A binder for this site, on a glutaredoxin domain-containing protein from Pseudomonadota, has to deal with two kinds of chemistry at once. Alanines and leucines on a helix and the neighboring strands offer a nonpolar surface, but a lysine and an arginine stand among them. The problem is how to cover the hydrocarbon while accommodating the charges.

The target sequence was: MNAPGAPVSATPLRSLLGLVTAVVVGSAAVQGFQWWSRERLGAQVAAVARPGDIHMIASVTCIYCAAARAWFDENRVPFTECLIERDATCAAKYNALMAPGTPVMLVRGQRLLGFNAQAIADALERRPPLQPQPTT

The starting binder, a nanobody, was: QVQLVESGGGLVQPGGRLRLSCAASGFTTDDIIMQWYRQSPGTERELVAAIILEYDVSDYGDSVKGRFTISRDNAKTTVYLEMNSLKPEDTATYYCSAYADLKSYWGRGTQVTVSS

Predicted starting complex, target first:
Amino acid sequence: MNAPGAPVSATPLRSLLGLVTAVVVGSAAVQGFQWWSRERLGAQVAAVARPGDIHMIASVTCIYCAAARAWFDENRVPFTECLIERDATCAAKYNALMAPGTPVMLVRGQRLLGFNAQAIADALERRPPLQPQPTT
Amino acid sequence: QVQLVESGGGLVQPGGRLRLSCAASGFTTDDIIMQWYRQSPGTERELVAAIILEYDVSDYGDSVKGRFTISRDNAKTTVYLEMNSLKPEDTATYYCSAYADLKSYWGRGTQVTVSS
Repeated sequence: MNAPGAPVSATPLRSLLGLVTAVVVGSAAVQGFQWWSRERLGAQVAAVARPGDIHMIASVTCIYCAAARAWFDENRVPFTECLIERDATCAAKYNALMAPGTPVMLVRGQRLLGFNAQAIADALERRPPLQPQPTT
Repeated sequence: QVQLVESGGGLVQPGGRLRLSCAASGFTTDDIIMQWYRQSPGTERELVAAIILEYDVSDYGDSVKGRFTISRDNAKTTVYLEMNSLKPEDTATYYCSAYADLKSYWGRGTQVTVSS
């Protein structure tokens, strides 16, 4: 009676280990690239943005506004902010732009809905720094 | 002291174009929101376009997006509404409005009629 021991565990285990290793390495490479991209993006925006370039129309209870504020502070990106609940002129700007929600980013004459750091970087690249108009 | 004076309204055929002007004077601040509203008889005023002068940012109502453009004269506080591809539905009295120093200001309006 010659039933050789099935090489079941060794062969499927080696194949499974190879697959698991490939998934782990691939996942780590994706996560590392994503982390590197975020760090580079923060530095890029900080290098290009000037005072007056970025204005955030925000709300007191807005989670995405808090995330944007934290990101600007963390990366030392200059920005200004107004709160629609606390500033009537801010509320008027919000309503005039007919925005569906907060935050609304005003970046060198461009309106961006929500917080998207790549969109902010792109907007800064498209136009020169915004300069105040003289009044007479 | 603050004055808003509209001009440029008139009668135009469908598909035509007009440019409205709003000459603003008497403001003591750069923090001004300039707006165009329109109103047909029996309806409420509709916000058509707005520009935030400080940031040079503008937006439009859905019914006019892609056809109307709001702009400003850099040397003056004059705001324009360039209206292209006009439709009979655009027939209304057009009002210039400004928000500054926690007050709203309104012009007297100018009539735009789009008719065959």

Residues are numbered sequentially along each chain, not by an antibody scheme. All structures and binding effects described here were computed rather than measured, and they may be mistaken.

At the outset, the binder's CDR2 supplied most of the interface, reaching from K93, A96 and L97 on the target helix to H55, L106 and R111 on the strands. CDR1 and CDR3 met the helix around T89, A92 and K93. Each mutant was compared with the reference, meaning the best design up to that point. Mutations always refer to the binder.

The first mutant combined D31->N in CDR1 with D59->Q in CDR2. D31 had formed a salt bridge with target K93, while D59 had formed one with target R111 and rested against L97 and M98. Predicted affinity fell steeply, and the binder could not be placed reliably. Amides can form hydrogen bonds but carry no charge, so giving up both ion pairs was the likely cause, although the share of each was unknown.

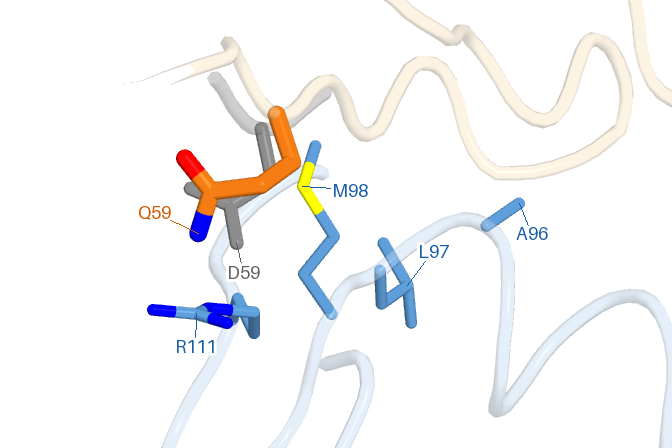
D59->Q is shown with target A96, L97, M98 and R111, with the old side chain gray, the new one orange and the target's residues blue. Dashes in these pictures mark polar contacts in a single prediction; the text goes by what most predictions agree on, which may be fewer bonds.

The next mutant carried D56->Y in CDR2 and L102->W in CDR3. Both old residues lay at the margin, D56 grazing target G109 and L102 grazing A88 and T89. The pair underperformed badly in silico. W102 packed against target A88, while Y56 still only brushed G109. Elsewhere, the binder lost its contacts with target A96 and one with M98, along with the salt bridge from its E54 to K93, and its D31 came near the like charge of target D87. Extra bulk at the edges may have disturbed the fit at the center.

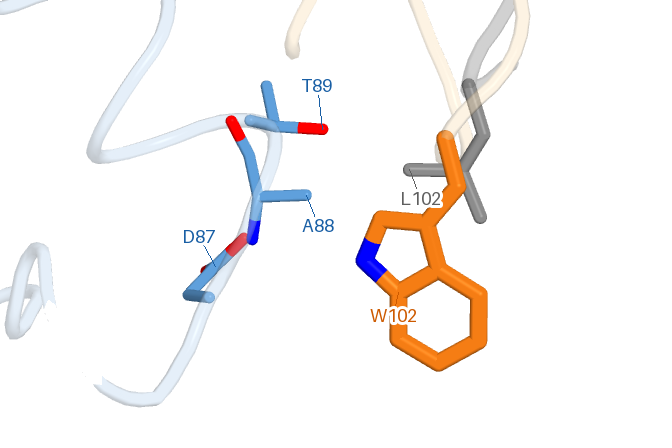
L102->W is shown with target D87, A88 and T89.

I52->D altered a CDR2 residue that had packed against target K93 and L97. The calculation strongly disfavored it and produced no dependable complex. An acid beside a lysine can look attractive, but a lysine side chain is mostly hydrocarbon. Aspartate probably covered that stem and the leucine poorly, while paying to shed water from its own charge.

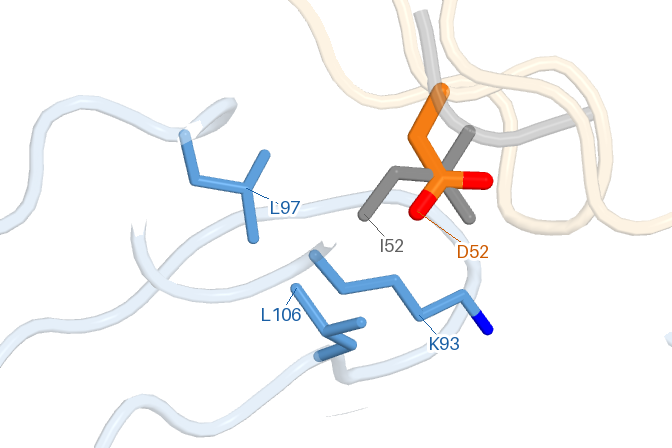
I52->D is shown with target K93, L97 and L106.

A50->T enlarged a small CDR2 residue that had touched target A96. Predicted affinity rose, and this mutant became the reference. T50 kept the contact and added a hydrogen bond to the backbone of A96, although binder V57 lost touch with target L97. Threonine appeared to suit the spot because it supplied a hydroxyl with little added bulk.

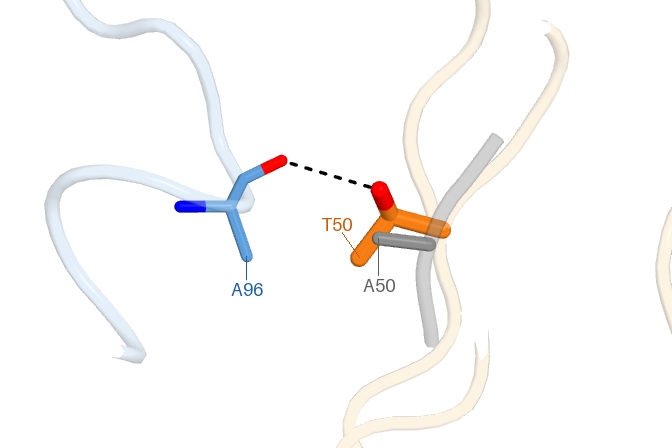
A50->T is shown with target A96.

T50->N and I52->T were then made together. T50 had packed and hydrogen-bonded at target A96, and I52 had lain against K93 and L97. The combination was predicted to be very harmful, leaving no credible binding mode. Threonine is branched like isoleucine but smaller and more polar, so it may have left the nonpolar patch uncovered. Asparagine may also have fitted poorly at position 50.

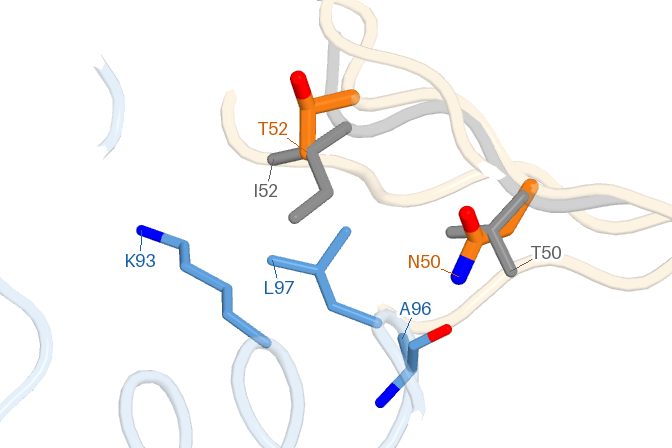
I52->T and T50->N are shown with target K93, A96 and L97, with the mutant laid onto the earlier design's pose.

Another CDR2 mutant paired I52->F with Y55->E. In the reference, I52 touched target K93 and L97, and Y55 rested on target H55 and L106. This mutant outperformed the reference in silico and replaced it, carrying T50 along. F52 spanned target K93, A96, L97 and L106. E55 kept the tyrosine's packing partners, formed a salt bridge with K93 and made a backbone-to-backbone hydrogen bond with target G109. Binder I33 and L102 also gained packing on target T89 and A88, respectively.

There were costs, since binder T50 lost its hold on target A96, L47 left M98, and D31 approached the negative charge of D87. The likely gain came from a ring bridging helix and strand, with an acid beside it to meet the lysine, but neither mutation could be credited alone.

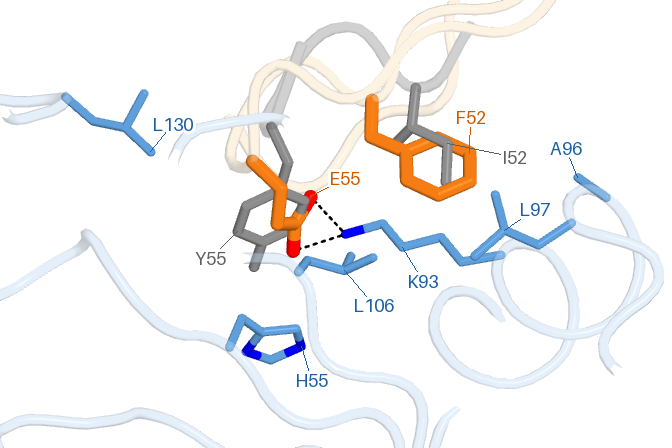
Y55->E and I52->F are shown with target H55, K93, A96, L97, L106 and L130.

E55->F and V57->E followed. E55 had engaged target H55, K93, L106 and G109, while V57 had packed against L106 and G109. Predicted affinity dropped sharply, and no trustworthy pose emerged. Since tyrosine had been accommodated at position 55 earlier, a ring there was not an obvious explanation by itself. Placing a charge against target L106 from position 57, while removing a polar partner of K93, seemed more plausible.

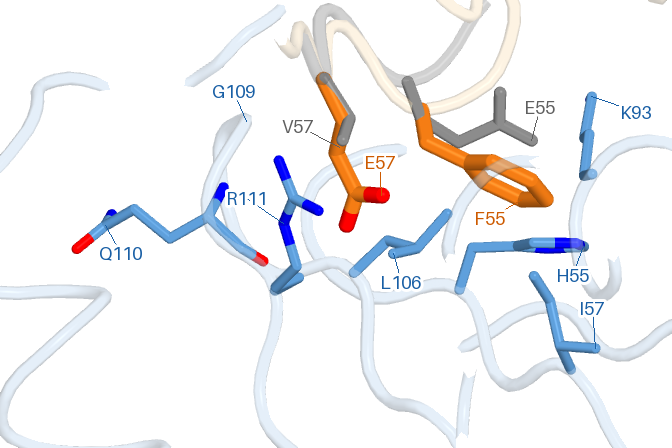
E55->F and V57->E are shown with target H55, K93, L106, G109 and R111, with the mutant overlaid on the earlier design's pose.

The next pair was I33->W in CDR1 and D59->T. I33 had nestled against target T89, A92 and K93, and D59 had been paired with R111. These mutations were heavily disfavored by the calculation, which found no convincing placement for the binder. Tryptophan may have been too large to sit against the helix, and threonine could not replace the ion pair. Either could have been enough.

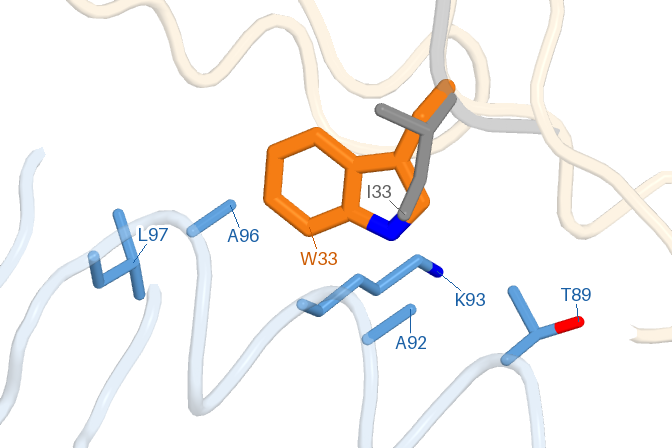
I33->W is shown with target T89, A92, K93, A96 and L97, with the mutant laid onto the earlier design's pose.

F52->M and D59->E changed the ring that covered target K93, A96, L97 and L106 and the acid that met R111. Together they underperformed in silico by a wide margin, and the binder shifted. E59 kept the salt bridge, but M52 reached only K93 and L97. Binder T50 regained its packing and hydrogen bond at target A96, and L47 returned to M98, while I33 left T89 and E55 left H55. Those recovered contacts evidently did not compensate. Narrower coverage from methionine was a likely factor, though the longer acid may also have moved the binder.

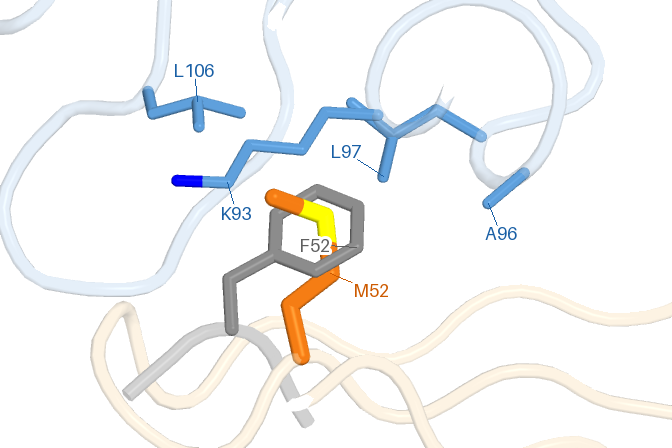
F52->M is shown with target K93, A96, L97 and L106.

S104->N changed a CDR3 residue that had no consistent contact with the target. It was predicted to be harmless but brought no clear benefit, and it was not kept. N104 likewise found no lasting partner, although binder Y99 gained a contact with target T89. One small polar residue probably served as well as another this far from the interface.

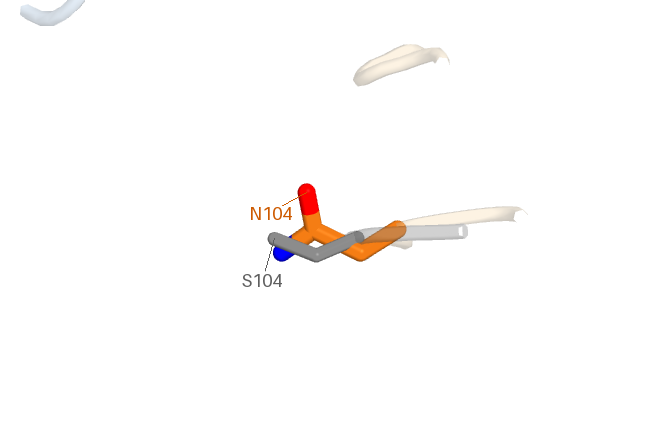
S104->N is shown with no target residue close enough to be drawn.

F52->Q was combined with D56->N. F52 had covered the patch around target L97 and L106, whereas D56 had only skimmed G109 and L130. Predicted affinity fell a long way, and the binding pose became uncertain. Given how little D56 had touched, replacing the central ring with a polar amide was the more likely cause.

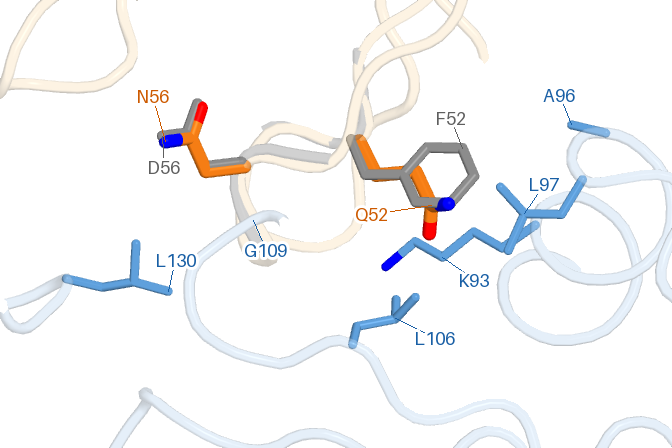
F52->Q and D56->N are shown with target K93, A96, L97, L106, G109 and L130, with the mutant overlaid on the earlier design's pose.

E55->Q removed the charge from a residue that had formed a salt bridge with target K93 and contacted H55, L106 and G109. Predicted affinity was essentially unchanged, and the reference kept E55. Q55 preserved the packing on H55 and L106 and the backbone bond to G109, and it met K93 through a hydrogen bond. This suggested that reach and hydrogen bonding mattered more here than charge, perhaps because binder D31 already paired with that lysine.

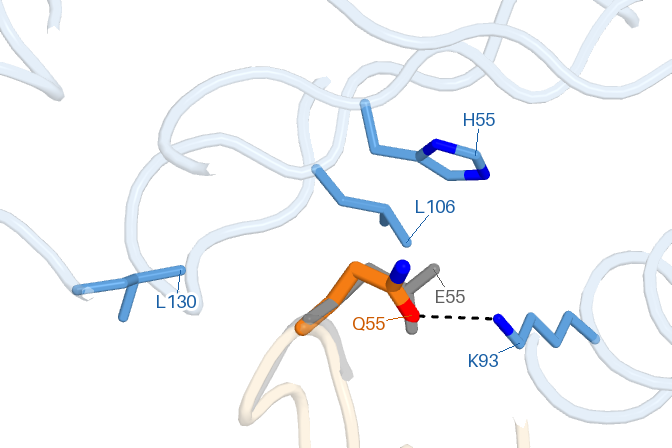
E55->Q is shown with target H55, K93, L106 and L130.

D56->L and L102->N came next. D56 had made only glancing contact with target G109 and L130, and L102 had packed on A88. The calculation favored this mutant, which became the reference with both mutations. L56 now packed against target L130, N102 kept the contact with A88, and binder Y99 gained one with T89. Trading an acid for a leucine beside another leucine was a plausible source of the gain. Asparagine may also have suited the edge of the interface, and the two effects were not separated.

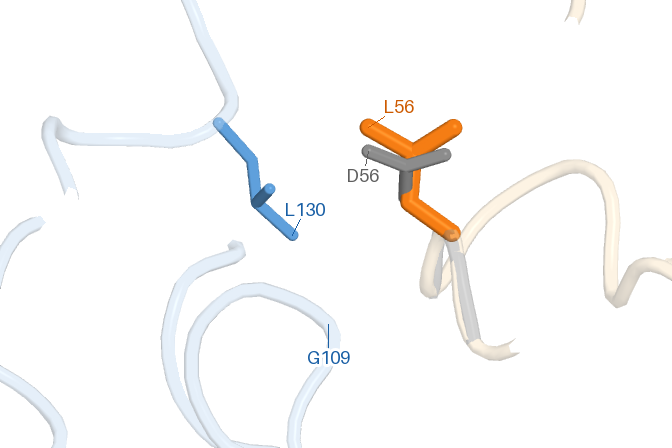
D56->L is shown with target G109 and L130.

D31->Y and L56->F introduced two rings. D31 had touched target T89 and formed a salt bridge with K93, though it sat near the like charge of D87, and L56 had rested on L130. The pair was predicted to be very harmful, and the binder changed position. F56 still reached L130, but Y31 made no persistent contact. Binder I33 left target T89, E55 left H55, and the backbone of S58 lost a hydrogen bond to R111. The ion pair at position 31 was probably worth more than relief from the repulsion, although the bulkier F56 may have contributed to the shift.

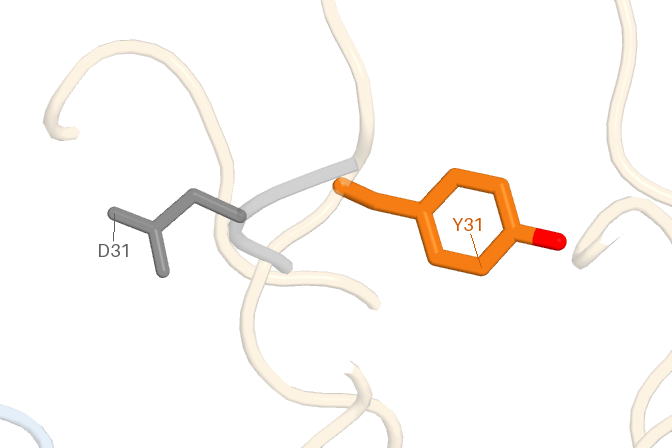
D31->Y is shown with the old binder laid onto the new pose and no target residue near enough to be drawn.

I33->N replaced the residue that had packed against target T89, A92 and K93. It severely underperformed in silico, yielding no reliable complex. As a lone mutation, it pointed directly to this position, where a polar amide probably could not stand in for hydrocarbon pressed against the helix.

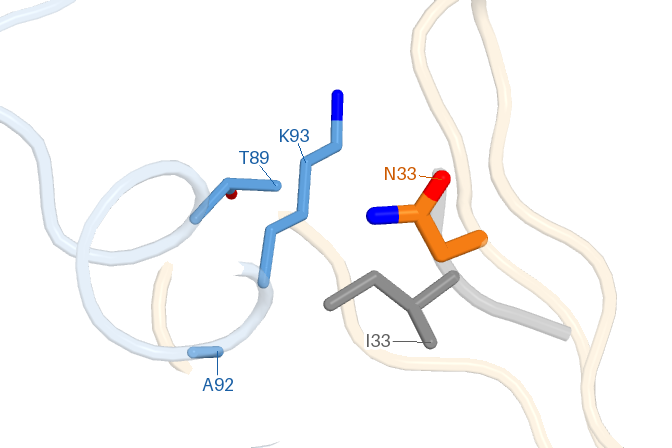
I33->N is shown with target T89, A92 and K93, with the mutant laid onto the earlier design's pose.

F52->R was tried with E54->M. F52 had lain across target K93, A96, L97 and L106, while E54 by then only grazed L130. The calculation disfavored the pair by a large margin and could not settle on a pose. Arginine would have put a positive charge on a nonpolar patch and next to target K93, which was the likelier explanation. The effect of M54 remained unknown.

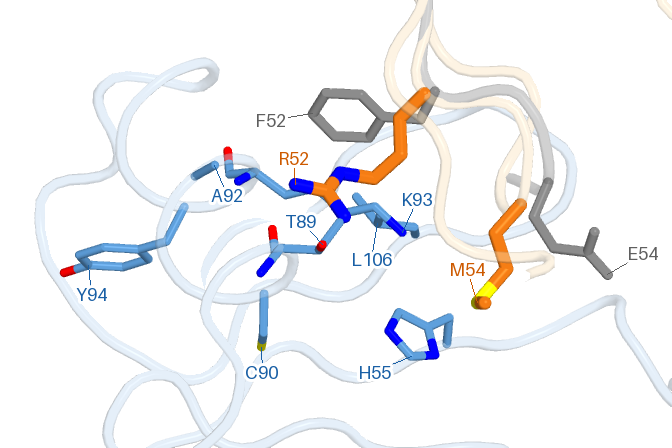
F52->R and E54->M are shown with target H55, A92, K93, Y94 and L106, with the mutant overlaid on the earlier design's pose.

The best design overall carried A50->T, I52->F, Y55->E, D56->L and L102->N. Its predicted affinity was far higher than that of the starting nanobody, and its interface was modelled with confidence.

Its sequence was: QVQLVESGGGLVQPGGRLRLSCAASGFTTDDIIMQWYRQSPGTERELVATIFLEELVSDYGDSVKGRFTISRDNAKTTVYLEMNSLKPEDTATYYCSAYADNKSYWGRGTQVTVSS

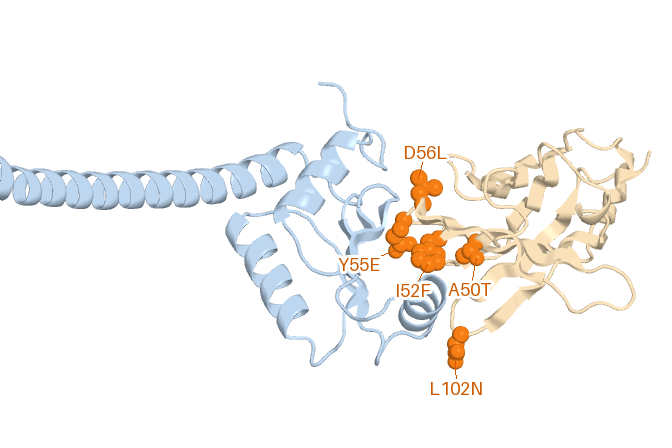
The whole final complex is shown with the target pale blue, the binder pale orange and the side chains that differ from the start as orange spheres.

For this target, the predictions favored a nonpolar center on the binder, with phenylalanine at 52 covering target K93, A96, L97 and L106, and isoleucine at 33 against T89, A92 and K93. Valine at 57 and leucine at 56 extended that surface to target L106 and L130, while Y99 and N102 met the helix near A92 and A88. Around the center, the favored designs kept aspartates at 31 and 59 for target K93 and R111, although neither was tested alone. Binder position 55 accepted either glutamate or glutamine to reach K93. Threonine at 50 helped when introduced, but its hydrogen bond was absent from the best design.

The clearest thing to avoid, by these calculations, was a polar or charged replacement at binder position 33 or 52. On weaker evidence from paired mutations, they also argued against changing either aspartate, putting a charge at 57, or adding large rings at 33, 56 or 102.